Engineer: The target is antibiotic biosynthesis monooxygenase from the Terrabacteria group: MYGLHGRIVATPGGGDALVALLLEGADGLADMESCRLYVISRDLKDPDAAWITEVWTDRAAHDASLKDERVREVIRRARPLIASMSDSMELVPVGGKGL

The starting binder is this nanobody, numbered sequentially along its chain: EVKLVESGGGLVQPGGSLRLSCAASGSDGIFYIMGWYRQTPGKQRDLVADIYLDGVTYYGDSVKGRFTISRDNTKNTVYLQMNSLKPEDTAVYYCYGMYRSYNFYWGQGTQVTVSS

In silico complex, binder last:
Amino acid sequence: MYGLHGRIVATPGGGDALVALLLEGADGLADMESCRLYVISRDLKDPDAAWITEVWTDRAAHDASLKDERVREVIRRARPLIASMSDSMELVPVGGKGL
Amino acid sequence: EVKLVESGGGLVQPGGSLRLSCAASGSDGIFYIMGWYRQTPGKQRDLVADIYLDGVTYYGDSVKGRFTISRDNTKNTVYLQMNSLKPEDTAVYYCYGMYRSYNFYWGQGTQVTVSS
């Protein structure tokens, strides 16, 4: 399995709009069985920051999702709302509840 | 450290042309998406054009047919050819790139002014 974990900070006051857009993106992934987990979380210490945790069957499945026009549409709409981001962590999920 | 540096902005008359360039510097990487946004004072950044690693392009409605985006993957550079420029194209143009998932980078911007 292939995992990603990253933090995105919205423009000031834009956290709610960013989270709403990320959730719309997650809904678009509902029919992708290769996406095993897609969790959007608010940062408790920063109302404009969100965390995203993803698990895919493999890296190729994740990379293929970036060619999906529904995914690209959400990314295009999200970019103006993003002030900064940390480098994402690439991970090898080894198991756990919910997978 | 990855940085994006824009060039090619300036003052041009209506109907004129400009070509913007944006080069990635710092650590080498594969940018899955590169593109351009523009911003006028008091407004959010608006999409101008995207180009994807597989060569697919996307254009904002207001620039379709007038602007052409291209990329040179060997140089990590994206270009925006702007033709038939109008006063409403006046803005700061920002290069952006997505390096891996969630690694979005913005350039510092270059001013484009279309005026007599």

Analyst: All structures and effects on binding here are computed estimates, with no experimental test behind them.

Engineer: What does Tyr102Gly in the binder's CDR3 do?

Analyst: It is predicted to improve binding greatly, and the variant becomes the reference. The tyrosine lies against target Leu4 and Glu54 and hydrogen-bonds to the latter, whereas glycine only grazes target Met85. Some neighbouring contacts go too, but binder Tyr32 gains hydrogen bonds to target Arg72 and the Leu66 backbone, and binder Arg100 forms a salt bridge with target Asp63. Removing the ring may let the loop settle into a better overall fit.

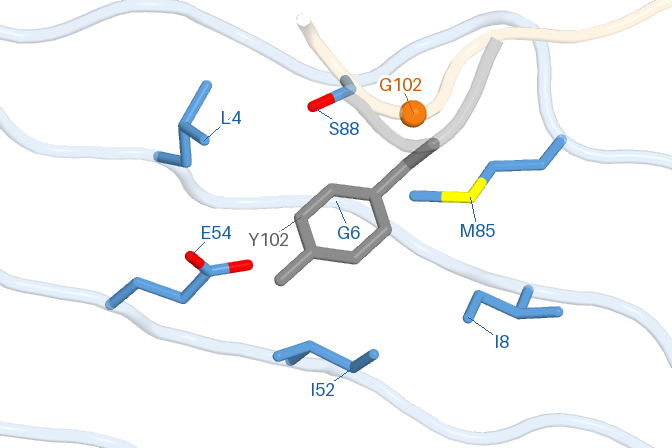
Tyr102Gly, with the old residue in gray, the new in orange, and target residues including Leu4, Glu54 and Met85 in blue. These views use one predicted model apiece and draw its polar contacts as dashes; the discussion ignores those that don't recur across predictions.

Engineer: How about Tyr32Leu in CDR1?

Analyst: The modelled interface deteriorates sharply. Leucine cannot make the tyrosine's hydrogen bonds and keeps only faint contact with target Leu66. The binder's CDR2 also loses contacts with target Arg72 and Arg76, so the cost may extend beyond the mutated site.

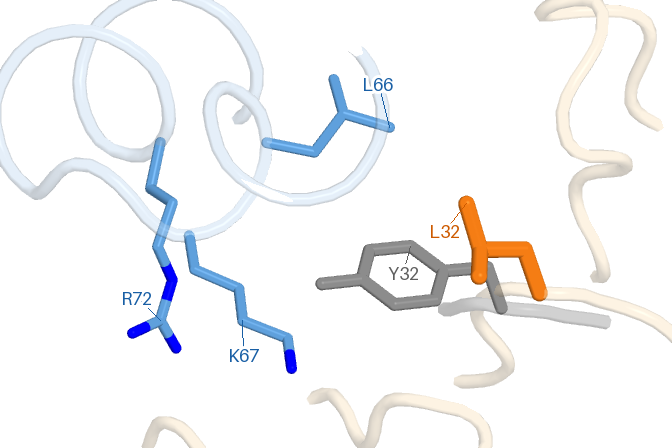
Tyr32Leu beside target Leu66, Lys67 and Arg72.

Engineer: What comes of Ser101Thr/Asn103Asp in CDR3?

Analyst: This variant outperforms the reference in silico and replaces it. Binder position 101 trades a backbone hydrogen bond to target Ser88 for packing against target Leu4 and Glu90, plausibly through threonine's extra methyl group. Binder Asp103 keeps the hydrogen bonds to the target backbone at Asp87 and Ser88, adding a bond to Ser88 and contact with Met85. Nearby, binder Arg100 leaves target Leu66 and hydrogen-bonds to target Tyr2. Neither mutation can be credited alone.

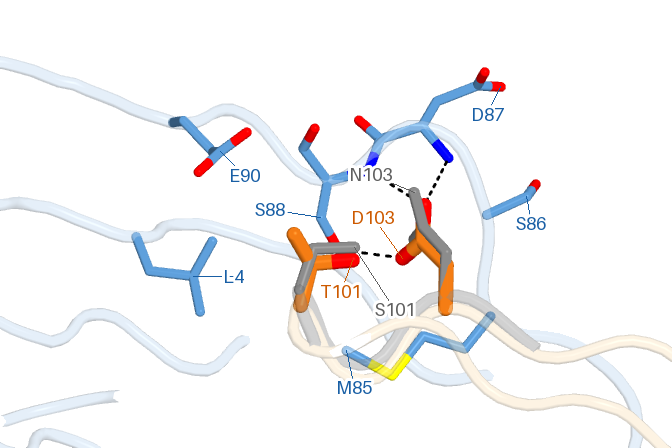
Ser101Thr/Asn103Asp with target Leu4, Met85 through Ser88, and Glu90.

Engineer: And Tyr52Thr in CDR2?

Analyst: It is predicted to impair binding severely. The tyrosine rests against target Arg72 and hydrogen-bonds to target Arg76, while the short threonine hardly reaches Arg72. Binder Tyr32 and Asp54 also lose their bonds to that arginine. Binder Asp50 gains salt bridges to both arginines, but these apparently cannot make up for the ring.

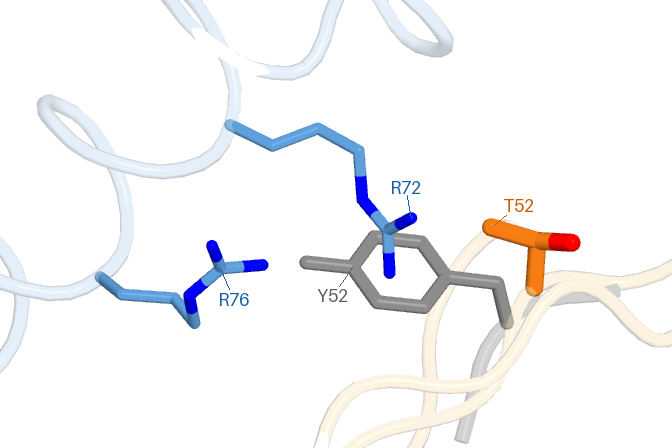
Tyr52Thr near target Arg72 and Arg76.

Engineer: What happens with Asp50Glu/Phe104Leu, in CDR2 and CDR3?

Analyst: The modelled interface improves, and both mutations join the reference. The longer Glu50 keeps the salt bridge to target Arg79 and adds one to target Arg76, although binder Asp54 loses its bridge to target Arg72. Binder Leu104 gives up the phenylalanine's packing against target Met85, but keeps the backbone hydrogen bond to it and still meets target Arg79 and Ile82. The gain could come from either mutation or both.

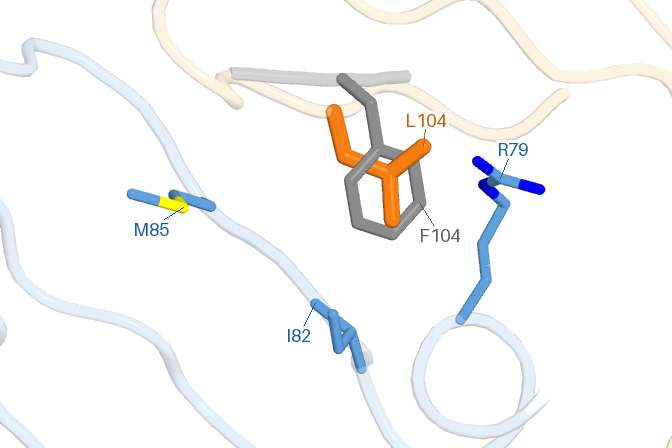
Phe104Leu with target Arg79, Ile82 and Met85.

Engineer: How does Tyr52Asn/Tyr58Arg in CDR2 fare?

Analyst: It underperforms badly in silico, and the binder adopts a different pose. The tyrosines lie against target Arg72 and Arg76. In their place, Asn52 finds no lasting contact and Arg58 brings a positive charge close to target Arg79. Lost packing and repulsion are both plausible causes.

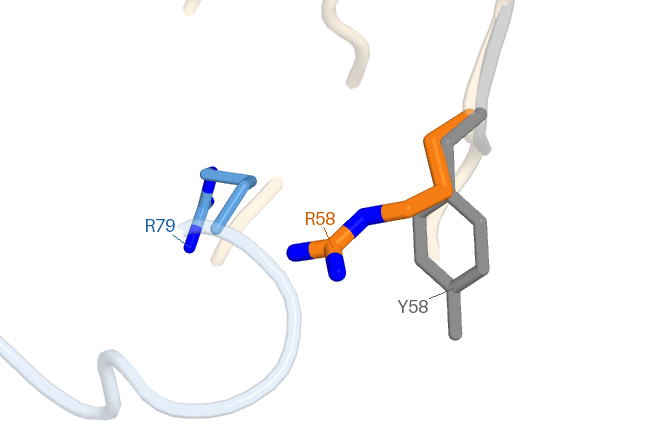
Tyr58Arg near target Arg79, with the old binder superimposed on the new pose.

Engineer: What about Arg100Tyr/Leu104His in CDR3?

Analyst: The pair is predicted to impair binding. Tyr100 sits against target Asp63 and Leu66, but lacks the arginine's salt bridges to target Asp63 and Glu90 and its hydrogen bond to target Tyr2. Binder His104 keeps the leucine's contacts, which points toward position 100 without isolating it.

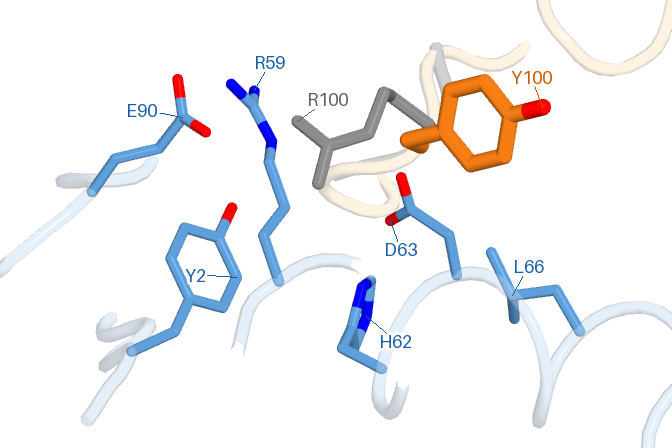
Arg100Tyr among target residues including Tyr2, Asp63, Leu66 and Glu90.

Engineer: What is the effect of Val56Thr in CDR2?

Analyst: The variant is about level in silico, so the reference keeps valine. These similarly sized side chains both just brush target Arg72, and the added hydroxyl gains no hydrogen bond to the target.

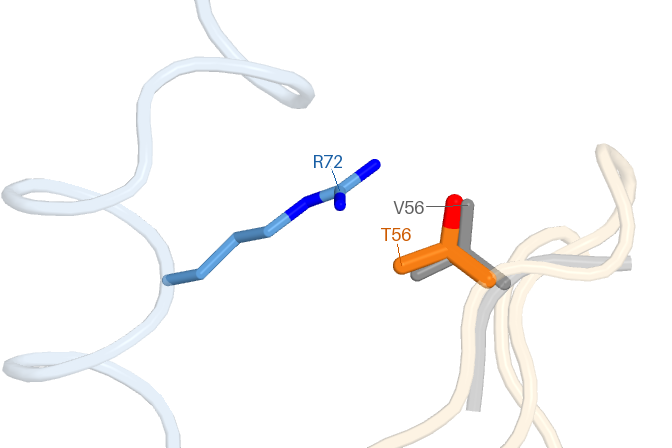
Val56Thr beside target Arg72.

Engineer: And Thr101Arg in CDR3?

Analyst: The modelled interface deteriorates greatly. Threonine fits against target Leu4 and Glu90, whereas arginine skims these and several neighbours without settling. Binder Arg100 also loses its bonds to target Tyr2, Asp63 and Glu90. A second long, positive side chain probably disturbs the one already there.

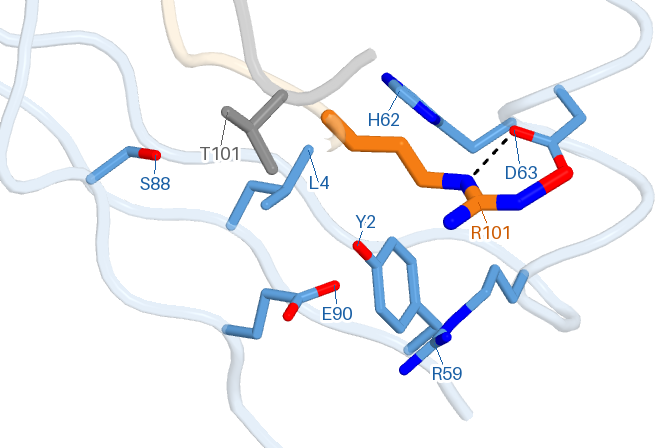
Thr101Arg with target residues including Tyr2, Leu4, Asp63 and Glu90.

Engineer: What does Tyr99Leu in CDR3 do?

Analyst: It underperforms the reference in silico. Neither side chain is in consistent contact with the target, and binder Asp54 even regains its salt bridge to target Arg72. The contacts do not explain this result.

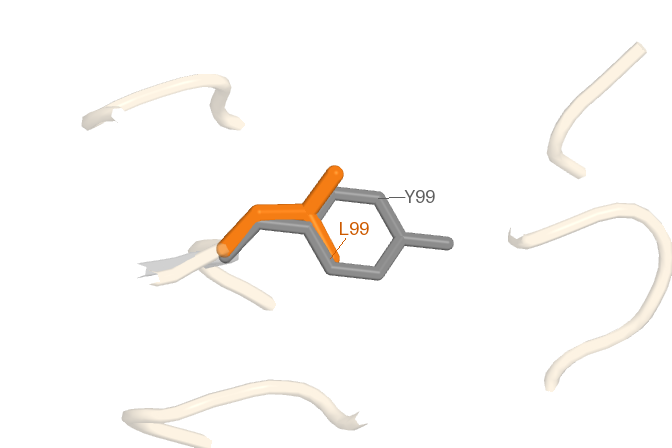
Tyr99Leu, with no target residue near enough to show.

Engineer: How about Ile30Ala/Val56Thr, in CDR1 and CDR2?

Analyst: Predicted binding is essentially unchanged, and neither mutation is kept. Binder position 30 does not engage the target with either side chain, and position 56 stays at the fringe of target Arg72.

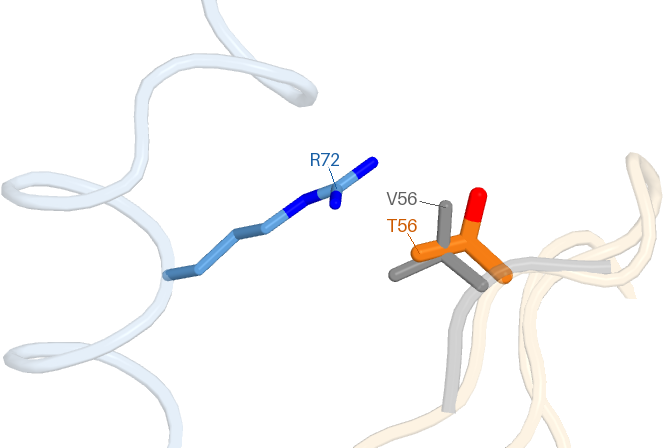
Val56Thr from the paired variant, next to target Arg72.

Engineer: What comes of Arg100Glu/Asp103Phe in CDR3?

Analyst: This is predicted to impair binding heavily. Reversing the charge at position 100 replaces a salt bridge to target Asp63 with likely repulsion. Binder Phe103 touches target Ser88 but makes none of the aspartate's hydrogen bonds, and the backbone bond between binder Leu104 and target Met85 also disappears. Both mutations remove polar pairings, so either could contribute.

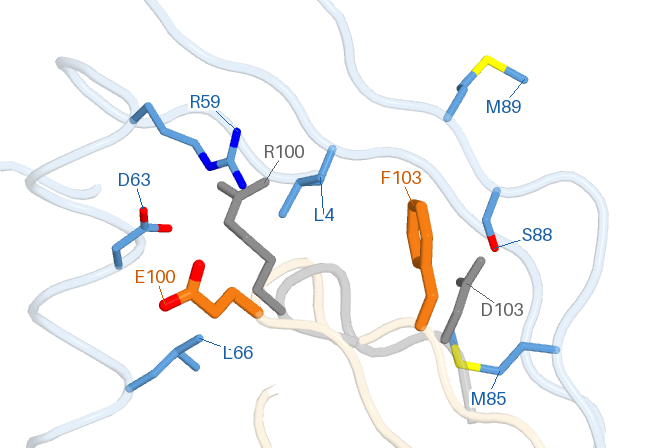
Arg100Glu/Asp103Phe with target residues including Asp63, Leu66, Met85 and Ser88.

Engineer: And Tyr32Asp/Glu50Asp, in CDR1 and CDR2?

Analyst: The modelled interface holds about steady, and the reference stays. Binder Asp32 loses the hydrogen bond to target Arg72 and most contact with target Leu66, while binder Asp50 keeps the salt bridges to target Arg76 and Arg79. Either acid can therefore reach both arginines here. The contacts leave it unclear why losing Tyr32 is tolerated in this pair when Tyr32Leu is so costly.

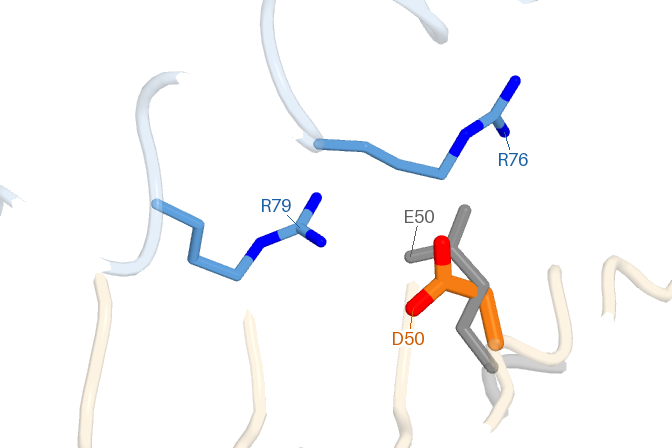
Glu50Asp with target Arg76 and Arg79.

Engineer: What happens with Asp103Leu in CDR3?

Analyst: It underperforms by a wide margin in silico. Leucine leans on target Asp87, but the hydrogen bonds to target Asp87 and Ser88 are gone. Binder Leu104 also loses its backbone bond to target Met85, and binder Tyr105 leaves target Ser86. As a single mutation, this suggests that polar bonding at position 103 holds the adjoining loop against the target.

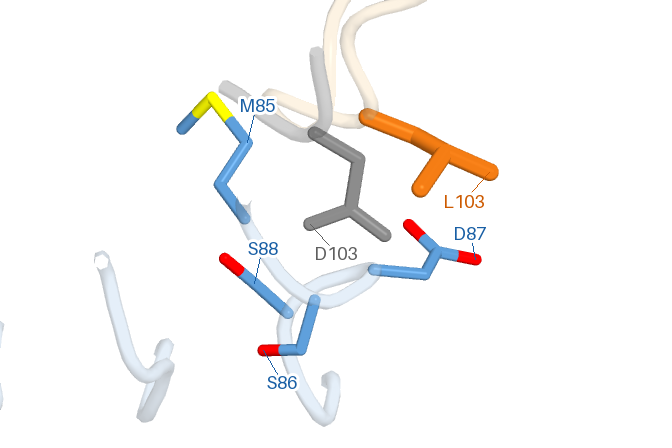
Asp103Leu alongside target Met85, Ser86, Asp87 and Ser88.

Engineer: How does Tyr52Asp/Leu104Trp fare, in CDR2 and CDR3?

Analyst: The modelled interface deteriorates sharply. Binder Asp52 gains salt bridges to target Lys67 and Arg72, while binder Trp104 leaves target Arg79 and adds contact with target Ser84 and Met85. Elsewhere, binder Met98 loses target Ile75 and binder Arg100 loses its bond to target Tyr2. The missing ring at 52 or the added bulk at 104 may outweigh the new charge pairs.

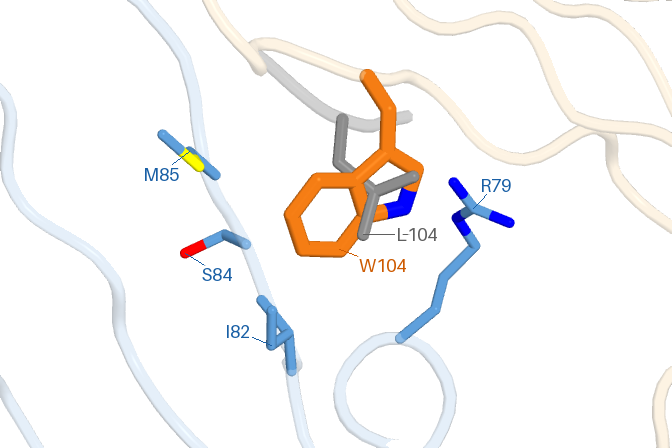
Leu104Trp with target Arg79, Ile82, Ser84 and Met85.

Engineer: What about Ile30Ala alone, in CDR1?

Analyst: It roughly ties the reference in silico and is not carried forward. Neither residue has a persistent target contact, so shortening the side chain appears to take nothing from the interface.

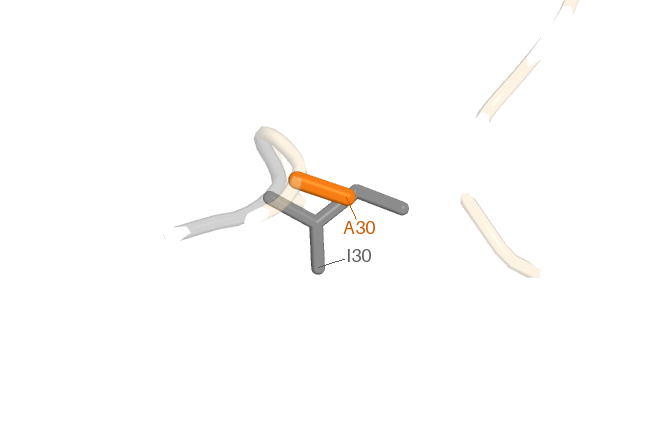
Ile30Ala, with no target residue close enough to appear.

Engineer: And Tyr32Leu/Tyr58Trp, in CDR1 and CDR2?

Analyst: The combination is predicted to impair binding. Binder Leu32 still meets target Leu66 but cannot hydrogen-bond to target Arg72. Binder Trp58 lies against target Arg76 as the tyrosine does, and binder Tyr105 loses contact with target Ser86. The direction agrees with Tyr32Leu alone, though the tryptophan's share is unknown.

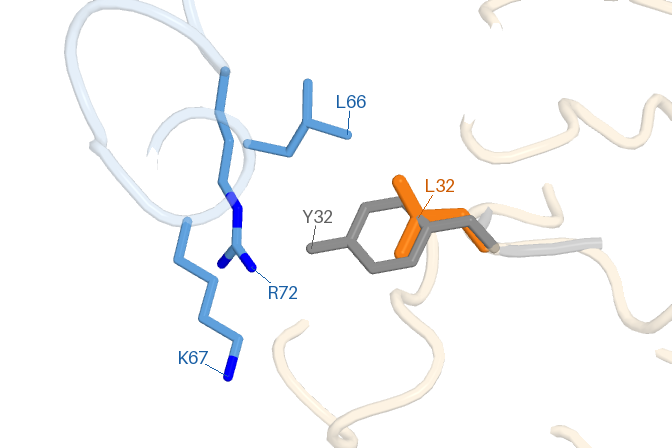
Tyr32Leu from the paired variant, with target Leu66, Lys67 and Arg72.

Engineer: What does Met98Trp/Arg100Asn in CDR3 do?

Analyst: It underperforms severely in silico. Trp98 keeps the methionine's contact with target Ile75 and adds target Leu66 and Met85. The short, neutral Asn100 loses the arginine's salt bridges and only grazes target Tyr2, Arg59 and Glu90, while binder Glu50 loses its bridge to target Arg76. The wider hydrophobic contact seems not to compensate, and the tryptophan may itself disturb the fit.

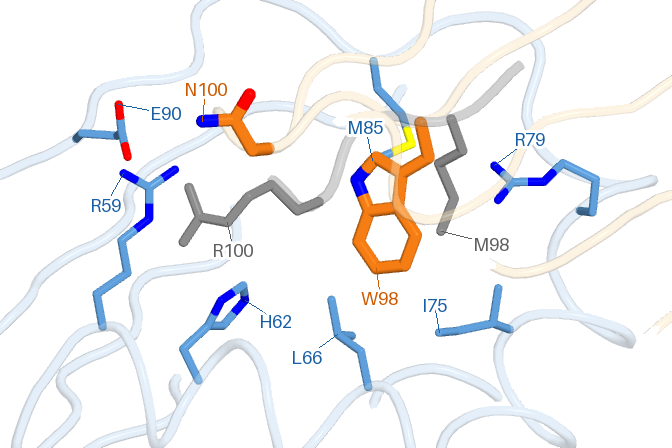
Met98Trp/Arg100Asn with target residues including Arg59, Leu66, Ile75, Met85 and Glu90.

Engineer: How about Arg100Pro/Asp103Gly in CDR3?

Analyst: The modelled interface deteriorates greatly. Proline has no charge to pair with target Asp63 or Glu90 and makes only glancing contacts. Glycine offers a backbone hydrogen bond to target Asp87, but gives up the aspartate's packing and its bonds to target Ser88. Both residues could also alter the loop's preferred shape.

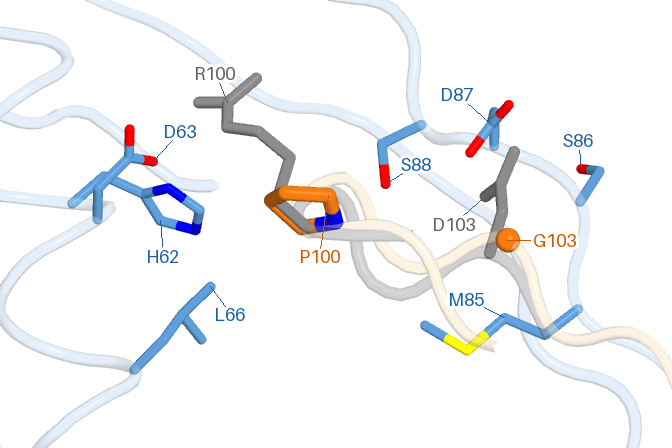
Arg100Pro/Asp103Gly with target His62, Asp63, Leu66 and Met85 through Ser88.

Engineer: Which design comes out best overall?

Analyst: The reference carrying Asp50Glu/Ser101Thr/Tyr102Gly/Asn103Asp/Phe104Leu, which far outperforms the starting nanobody in silico and has a confidently predicted interface. Its sequence is: EVKLVESGGGLVQPGGSLRLSCAASGSDGIFYIMGWYRQTPGKQRDLVAEIYLDGVTYYGDSVKGRFTISRDNTKNTVYLQMNSLKPEDTAVYYCYGMYRTGDLYWGQGTQVTVSS

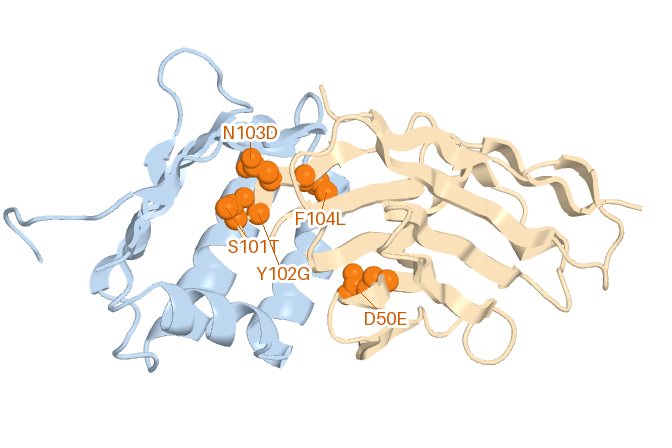
The whole final complex, with the target in pale blue, the binder in pale orange and side chains that differ from the start as orange spheres.

Engineer: What does this target want from a binder?

Analyst: Along the target helix bearing Arg72, Arg76 and Arg79, the predictions favor aromatic rings together with an acid. Binder Tyr52 and Tyr58, supported by Tyr96 and framework Tyr37 and Trp106, give the arginines broad surfaces to lie against, and every variant that replaces Tyr52 falls far behind. Glutamate or aspartate at binder position 50 supplies the opposite charge.

In CDR3, they favor arginine at 100 to pair with target Asp63 and Glu90, a compact residue such as threonine at 101, and glycine over tyrosine at 102. Binder position 103 suits a small hydrogen-bonding side chain, such as aspartate, facing target Asp87 and Ser88. Leucine at 104 fits against target Arg79 and Ile82 while its backbone bonds to target Met85.

The mutations at binder positions 30 and 56 make little predicted difference. Tyrosine is the safer choice at 32, despite one tolerated pair containing aspartate, and at 99, despite its lack of contacts. The predictions argue against removing the positive charge at 100, placing arginine at 101 or making 103 hydrophobic. They also caution against trading established packing and hydrogen bonds for a new salt bridge, since several variants gain one and still underperform in silico.